Target, a peptidylprolyl isomerase from the flowering plants (Mesangiospermae), possibly just one domain of it: MQREKGTEAVVAPLPASSHLCRRRHTSRCHRCRCSLSSQPLGVVAPLTVSFDIASGVEKESWDMSTPEKIEAAGKKKEDGNALFKAGKYARAAKRYEKAVKYIEYDSSFGEEEKKQAKALKVACNLNDAACKLKLKEYKQAEKLCTKVLELESRNVKALYRRAQAYIQLADLDLAEFDIKKALEIDPDNR
Starting binder, a 121-residue nanobody: QVQLVETGGGSVQAGDSLTLSCAASERISSLKAIGWYRQVPGKEREPVAALRIDTGRTNYADSVEGRFTISRDNAKNTMYLRMSSLKPEDTAVYYCAAMDSGSSNGRFGYWGQGTQVTVSS

Folding the sequences together gives this model.
């Protein structure tokens, strides 16, 4: 039982397909297994066949590796996108917010993982802001767009969406700043 | 009610730095936002920088972002525009502006008389 040291050690023979094909979600409440740090092994550790377990019960974020956090954020973003297309904006917003929660603390991420997390935060916060505009929650839409602009100061979608929020909040000169900046960046996109 | 007076304009060479100051007759901490605009003769006044007092968040025109910094000193009731890496295209009359907290239309309602900045190549 061991767990964890073997997570990446599974590079050695992975007969994992039979391991991976196990029926999912057969255990409730396992504290599971496994990913102790025990890598060469790892069958029931919290990490050892994580996709079998993951298909049955969502892991808590504190128990997830960085790649698992990024994957979970991406899946929640896709869930939000489907709800948005269905016009279920409050539910879509919750999915985007959950996606960001998986990756909000990224100081320990590697450089490529930080880039992926940044892209997901930008996309999710932009889409959440669109939900907030549909829901007429304009202060929240402005805040979400500002978070995007702190990561990407020239993000044209964030500028236009923040301007839409400012207009509804009757902050017209602040909206003008965002609109003019967006036009300076992309004069052909209106 | 808010009177604004700019100082610090002048003539400089491309690549130089210059700091504009704008003294306010009321407490800046009670305003909704402060800003800087500029105008070239024959063109509309254009936004340069803004700062929301309640959040500290800033906005910059794309043409000045990374080169200009808006700030304030509440104790001196003064707002600033620090301009670095100046270009001839920055030549304009610069106006400070204020938006009071009671503004119902979100317009900058108080303006200085302007200070000339000239940048030679």
């Amino acid at each position: 039982m061991q767990r964890e040291k073997g997570t990446e050690a599974v590079v050695a023979p992975l007969p994992a397909s039979s391991h991976l094909c196990r029926r999912r979600h057969t255990s409730r409440c396992h504290r599971c297994r496994c990913s102790l740090s025990s890598q060469p092994l790892g069958v029931v550790a919290p990490l050892t066949v994580s996709f079998d377990i993951a298909s049955g019960v969502e892991k808590e974020s504190w128990d997830m590796s960085t790649p698992e956090k990024i994957e979970a954020a991406g899946k929640k973003k896709e869930d939000g996108n489907a709800l948005f297309k269905a016009g279920k904006y409050a539910r879509a917003a919750k999915r985007y917010e959950k996606a960001v929660k998986y990756i909000e603390y990224d100081s320990s991420f590697g450089e490529e993982e930080k880039k992926q997390a940044k892209a997901l935060k930008v996309a999710c916060n932009l889409n959440d802001a669109a939900c907030k505009l549909k829901l007429k929650e304009y202060k929240q839409a402005e805040k979400l767009c500002t978070k995007v602009l702190e990561l990407e100061s020239r993000n044209v979608k964030a500028l236009y969406r923040r301007a839409q929020a400012y207009i509804q909040l009757a902050d017209l000169d602040l909206a003008e700043f965002d609109i003019k900046k967006a036009l300076e960046i992309d004069p052909d996109n209106r | 009610q808010v009177q604004l007076v700019e100082t610090g304009g002048g003539s400089v060479q491309a690549g130089d730095s210059l700091t504009l100051s704008c003294a306010a007759s009321e407490r800046i901490s009670s305003l909704k936002a402060i800003g800087w605009y500029r105008q070239v003769p024959g063109k509309e006044r254009e936004p340069v920088a803004a700062l929301r007092i309640d959040t500290g968040r800033t906005n910059y025109a794309d043409s000045v972002e990374g080169r200009f910094t808006i700030s304030r000193d509440n104790a001196k009731n003064t707002m600033y525009l620090r301009m670095s890496s100046l270009k001839p295209e920055d030549t304009a009359v610069y106006y400070c502006a204020a938006m009071d907290s009671g503004s119902s239309n979100g317009r900058f309602g108080y303006w200085g008389q302007g200070t000339q900045v000239t940048v030679s190549s």

Numbering is sequential along each chain, not an antibody scheme. The site is on the target's helices and the loops between them. It mixes acids (E142, D171, D173, E184), bases (R154, K180, K181) and greasy or aromatic residues (L172, L174, F177). In the starting model, binder K32 paired with D171, R52 with E142, D62 with R154, E65 with K181 and R107 with D173. Binder Y37, P47, A50 and N59 gathered around F177, while G106 and F108 in CDR3 made hydrogen bonds through their backbones. Everything here, structures and binding effects alike, is a model prediction, not an experimental finding.

The first design carried K32N + N59W + N105Y. In CDR1, K32 held its salt bridge with D171. In CDR2, N59 sat on F177 and hydrogen-bonded to D178. N105, in CDR3, only grazed A170 and L172. The predicted effect on binding, relative to the template, was to reduce it greatly, so the template stayed put. The model gave no trustworthy placement, so there are no new contacts to read. N32 has no charge to offer D171, which may have contributed, but the three substitutions can't be separated.

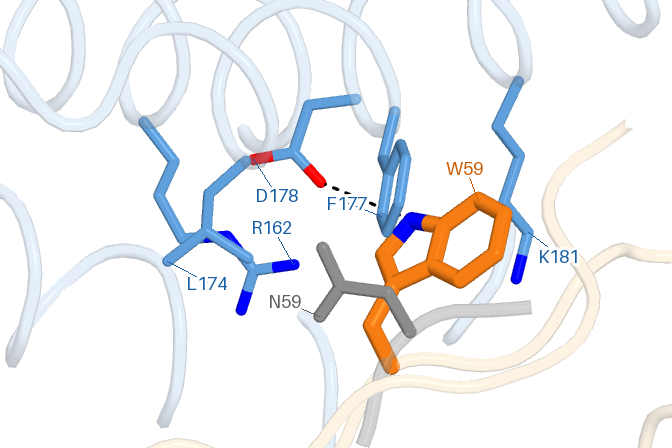
Close-up of N59W, old side chain gray and new one orange, with target residues R162, L174, F177, D178 and K181 in blue. The close-ups each come from a single predicted structure, whose polar contacts are dashed; the text follows the consensus of the predictions, so the two can differ.

Next came R52H + N105T. R52, in CDR2, formed a salt bridge with E142 and lay against L174; N105 still had only its light touch on A170 and L172. With both introduced, the binder became a weaker one by prediction, a plain step down, and the template was kept. H52 stayed against L174 but lost the E142 salt bridge, and T105 touched no more than N105 had. R57 moved onto E142, and binder D62 ended up near E184, like charge near like. The likely cost was the lost charge pair.

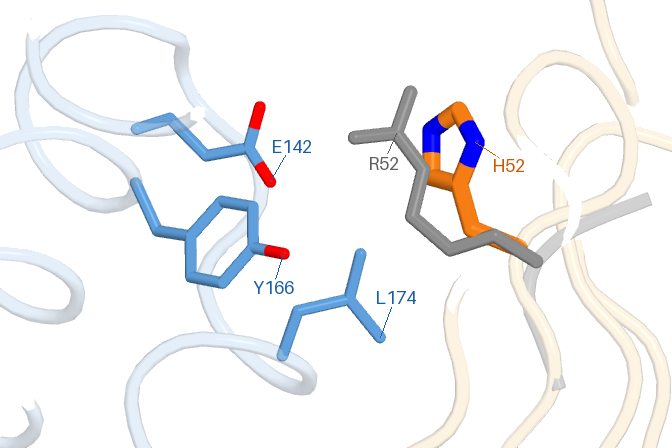
Close-up of R52H with target residues E142, Y166 and L174.

R57Y + N105L followed. R57, also in CDR2, rested on T146, and N105 was the same marginal CDR3 contact. Per the model, the pair probably boosted affinity for the target, a clear gain, and it became the new template. Y57 reached both E142 and T146. L105 packed against L172 and shared a backbone-to-backbone hydrogen bond with it. The backbone of Y60 also bonded to K181, though Y37 let go of F177. A greasy side chain meeting L172 probably helped, but the pair was never split.

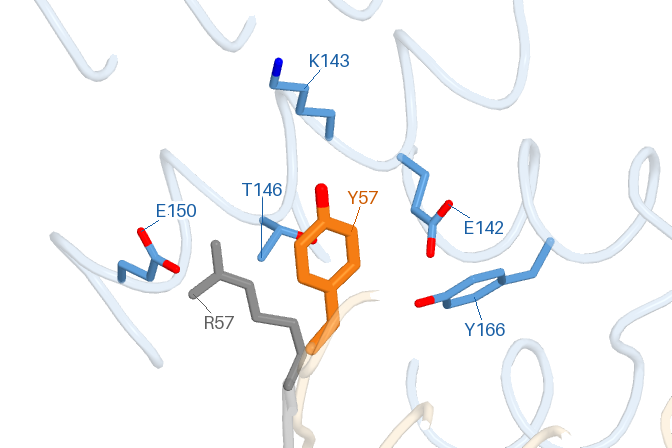
Close-up of R57Y with target residues E142, K143, T146, E150 and Y166.

On that template, Y57M + S104P changed CDR2 and CDR3 together. Y57 lay on E142 and T146, while S104 just brushed A170. The modelled effect on binding was to improve it plainly, and both substitutions were carried forward. M57 turned to R162 instead, P104 brushed A170 as before, and M99 in CDR3 gained contact with L174. That extra nonpolar contact may have helped, but the contacts don't show which substitution mattered.

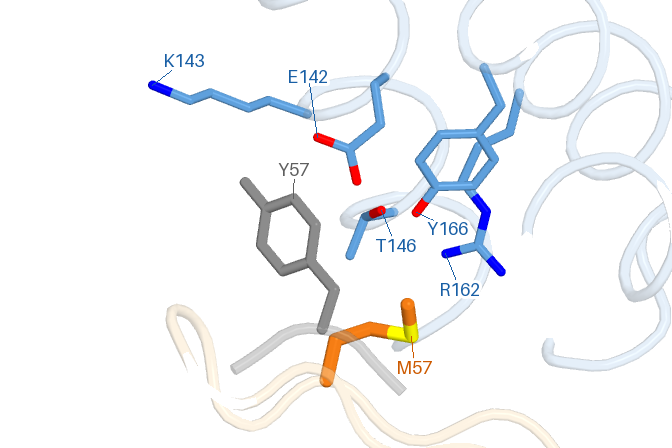
Close-up of Y57M with target residues E142, K143, T146, R162 and Y166.

M99R + L105I stayed within CDR3. M99 was against L174, and L105 had its packing and backbone bond with L172. Once both were introduced, the binder became a far weaker one in the model's estimate, and the template held. R99 did form salt bridges with D171 and D173, but I105 barely met L172 and lost the backbone bond. G106 dropped its bond with A170, N59 its bond with K181, and R107 its packing on D173. Y37 regained F177. The new charge pairs apparently didn't pay for those losses.

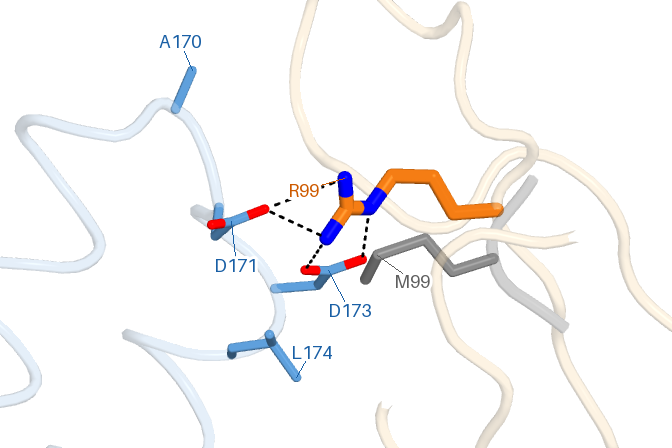
Close-up of M99R with target residues A170, D171, D173 and L174.

The next design had S101E + L105N. S101 had no steady contact with the target; L105 had the same two links to L172. Per the model, this pair probably did not alter affinity for the target, so the template was unchanged. N105 kept both the packing and the backbone bond, and E101 stayed out of contact. M99 lost L174, without visible penalty overall. Keeping the L172 contacts fits the flat result.

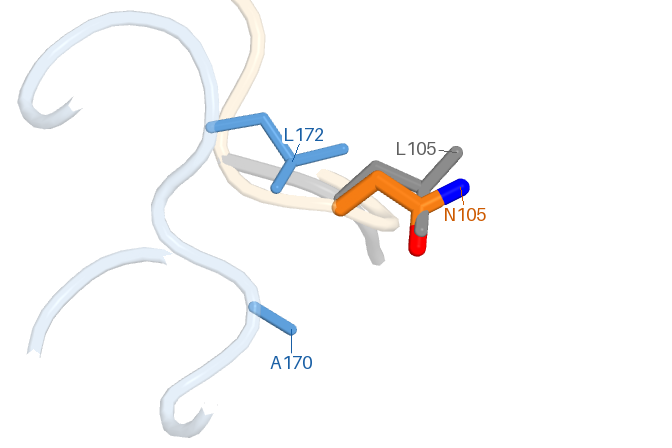
Close-up of L105N with target residues A170 and L172.

M57K + G106R came after that. M57 was on R162, and G106, which has no side chain, linked backbone to backbone with A170 and D173. The predicted effect on binding was to reduce it greatly, and the template survived. K57 paired with E150 and touched T146. R106 formed a salt bridge with D171, and its side chain bonded to the backbone of L169. But its backbone link to D173 gave way to one with L172, L105 lost its own link there, and M99 left L174. A bulky side chain in place of glycine probably disturbed the loop, though K57 may share the blame.

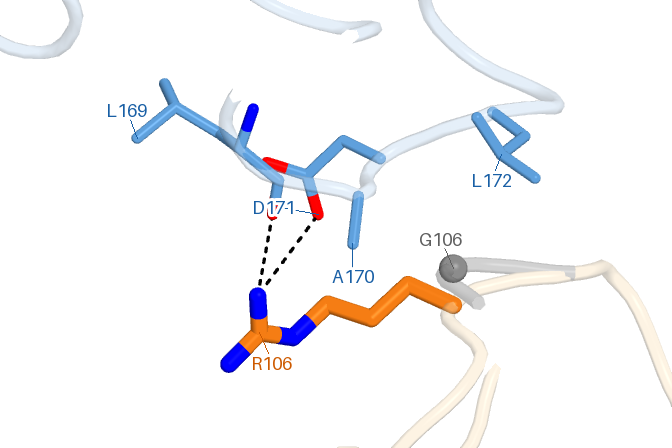
Close-up of G106R with target residues L169, A170, D171 and L172.

M57S + M99I + L105D changed three positions at once: M57 on R162, M99 on L174, and L105 both packed against and backbone-bonded to L172. With these in place, the binder became a tighter one by prediction, a plain gain, and all three entered the template. S57 only skimmed T146 and R162. I99 stayed on L174, and D105 kept the backbone bond to L172 without the side-chain packing. The contacts alone don't explain the gain; if anything, they look thinner.

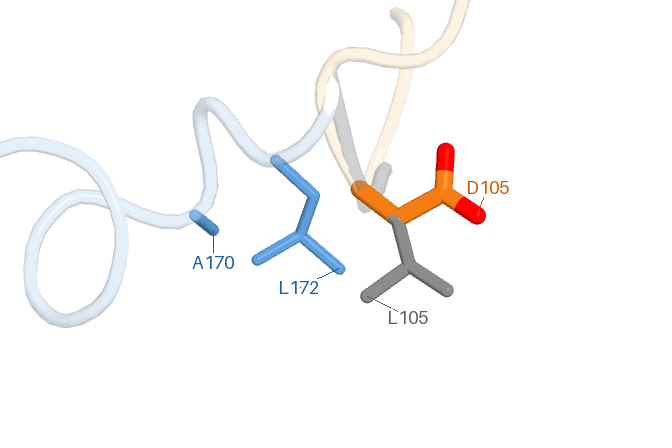
Close-up of L105D with target residues A170 and L172.

A50V + G106R + F108K was tried on this new template. A50, in CDR2, lay on F177; G106 had its backbone links to A170 and D173; F108 packed on D173 and bonded to it through its backbone. Per the model, the trio probably lowered affinity for the target, and by a lot, so nothing was carried over. V50 stayed on F177 and R106 paired with D173, but K108 had no steady contact, and D105 lost its bond to L172. The loss of the aromatic ring at 108 is a plausible part of the cause.

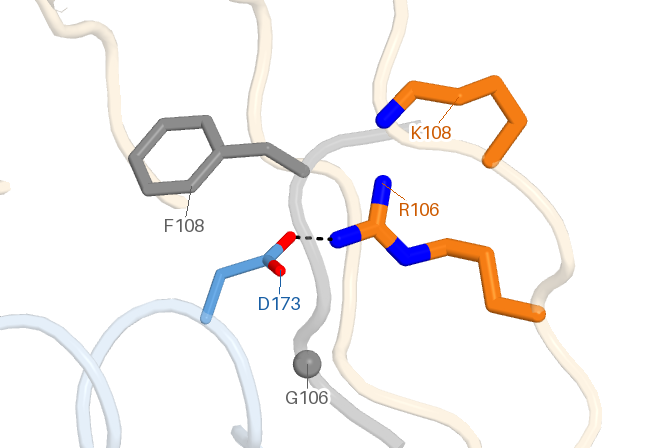
Close-up of G106R and F108K, the old binder laid onto the new pose, with target residue D173.

K32R + F108K paired a CDR1 change with a CDR3 one. K32 held its salt bridge with D171, and F108 its packing and backbone bond with D173. The expected effect on binding was to reduce it greatly, and the template remained. No dependable pose came out, so the new contacts are unknown. R32 keeps the positive charge, so charge at 32 can't explain the drop; swapping an aromatic for a charged lysine at 108 is the likelier suspect.

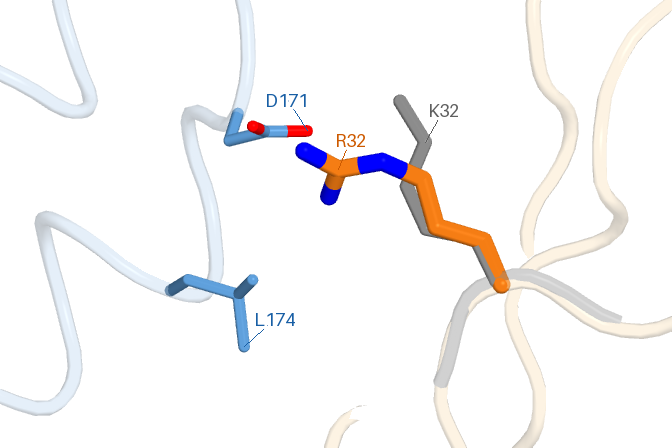
Close-up of K32R, the variant laid onto the earlier design's pose, with target residues D171 and L174.

R52Y + S103N + D105N came next. R52 now had a hydrogen bond to Y166 as well as its E142 salt bridge and L174 packing. S103 had no steady contact, and D105 had its backbone bond to L172. Once these were introduced, the binder became a much weaker one in the model, and the template stood. Y52 touched E142, Y166, D171 and L174 and hydrogen-bonded to D171. N105 lost its L172 bond, and N103 remained idle. Tyrosine made plenty of contact but can't replace arginine's charge opposite E142, a probable reason.

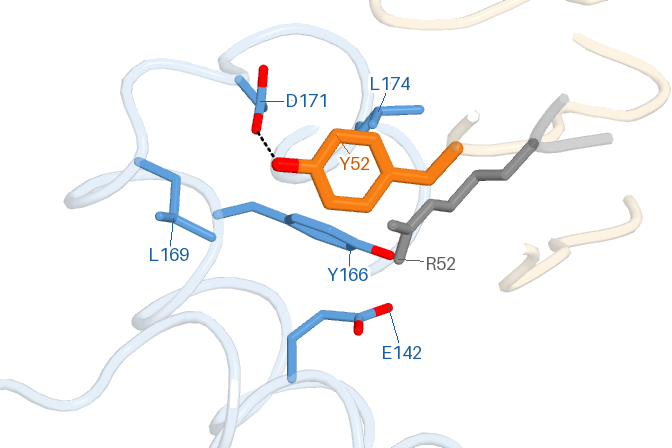
Close-up of R52Y with target residues E142, Y166, L169, D171 and L174.

R52Y + D105H put the same CDR2 change with a different partner, starting from the same R52 and D105 contacts. Per the model, it probably lowered affinity for the target, again by a large margin, and the template didn't move. Y52 made the same set of contacts as before, and H105 kept the backbone bond to L172. D62 lost its packing on E184 and I185, and E65 its hydrogen bond to S153. With the 105 bond intact this time, the missing E142 salt bridge looks more suspicious.

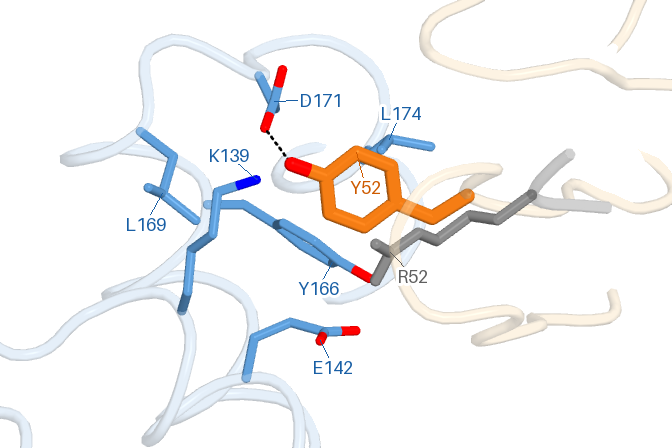
Close-up of R52Y with target residues K139, E142, Y166, L169, D171 and L174.

A33D + F108L followed. A33, in CDR1, sat lightly by L174, and F108 had its usual hold on D173. The modelled effect on binding was to reduce it greatly, leaving the template as it was. The pose was too uncertain to interpret. Placing a charged aspartate beside nonpolar L174 is an unfavorable swap, and leucine lacks phenylalanine's ring; either could be responsible.

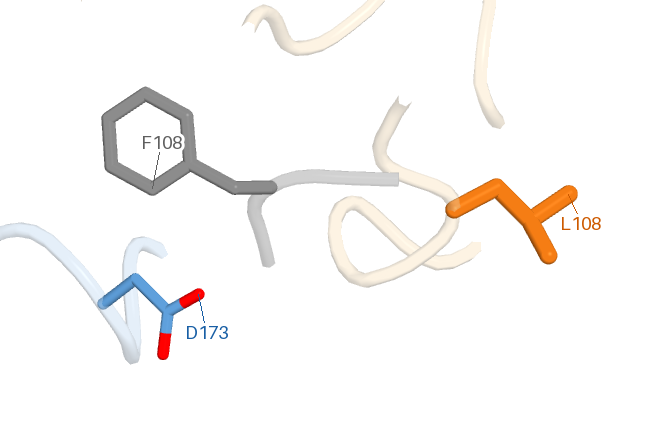
Close-up of F108L, the variant laid onto the earlier design's pose, with target residue D173.

D105E + R107F + F108L rewrote three neighbors in CDR3. D105 had its backbone bond to L172, R107 packed on L172 and D173 and formed a salt bridge with D173, and F108 lay on D173. With all three introduced, the binder became a far weaker one by prediction, and the template was retained. Again no reliable pose emerged. F107 can't form a salt bridge with D173, which probably hurt, though the other two changes are tangled up in it.

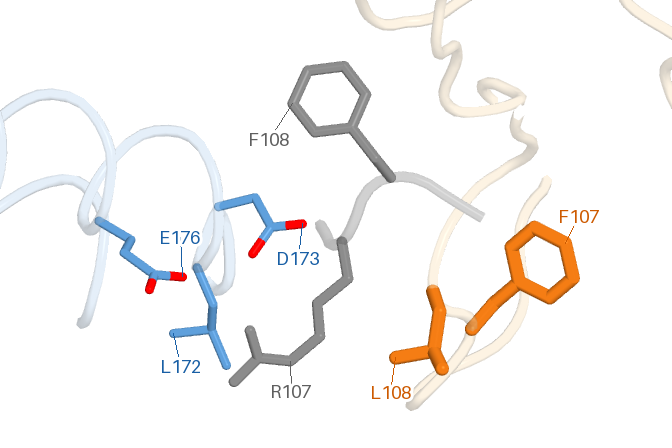
Close-up of R107F and F108L, the variant laid onto the earlier design's pose, with target residues L172, D173 and E176.

R52L + D105N returned to R52, with its links to E142, Y166 and L174, and to D105, with its backbone bond to L172. Per the model, the pair probably lowered affinity for the target by a large margin, and the template stayed. L52 barely met E142, Y166 or L174. N105 kept the L172 bond, and S57 picked up hydrogen bonds to E142 and T146. Leucine has neither charge nor polar groups for E142 and Y166, the likely reason.

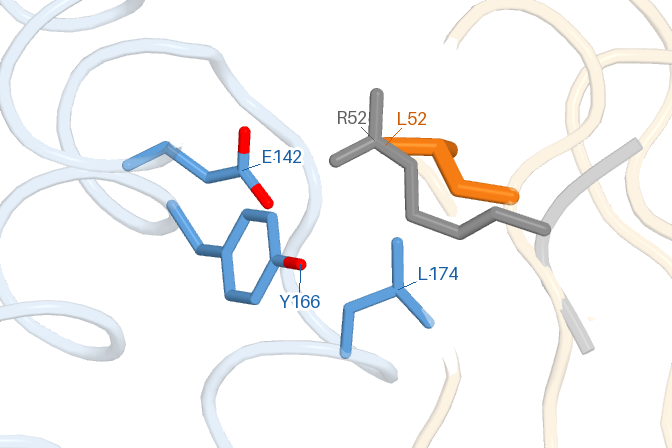
Close-up of R52L with target residues E142, Y166 and L174.

So the overall best was the M57S + M99I + L105D design, which differs from the start by R57S, M99I, S104P and N105D and is predicted to bind far more strongly: QVQLVETGGGSVQAGDSLTLSCAASERISSLKAIGWYRQVPGKEREPVAALRIDTGSTNYADSVEGRFTISRDNAKNTMYLRMSSLKPEDTAVYYCAAIDSGSPDGRFGYWGQGTQVTVSS

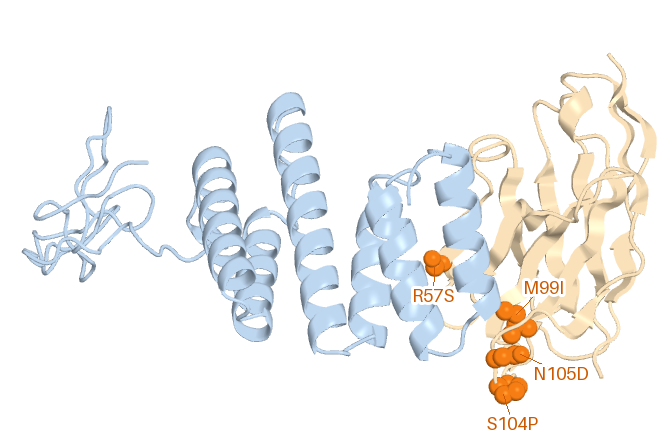
The whole final complex, target pale blue and binder pale orange, with the side chains that differ from the start as orange spheres.

What does this target want from a binder? The predictions favor arginine at 52, opposite E142, Y166 and L174: histidine, tyrosine and leucine all came out worse, though always alongside another change. They favor phenylalanine at 108 on D173, since every design with lysine or leucine there fell sharply, again never alone. R107, which pairs with D173, and K32, which pairs with D171, are best left as they are, on thinner evidence. Keep glycine at 106, because both designs with arginine there lost badly despite new salt bridges.

At 99, a nonpolar side chain suits L174. Position 105 is subtler: leucine, asparagine and aspartate all appeared in designs that held up, so the backbone bond to L172 seems to matter more than the side chain, yet keeping that bond didn't rescue designs that lost R52. Position 57 accepted tyrosine, methionine and serine, so it needs no charge. Around the edge, N59 by F177, D178 and K181, D62 by R154, and E65 by K181 complete the modelled interface; D62 and E65 were never varied. Above all, avoid trading the R52 contacts or the 106–108 stretch for new charge pairs elsewhere.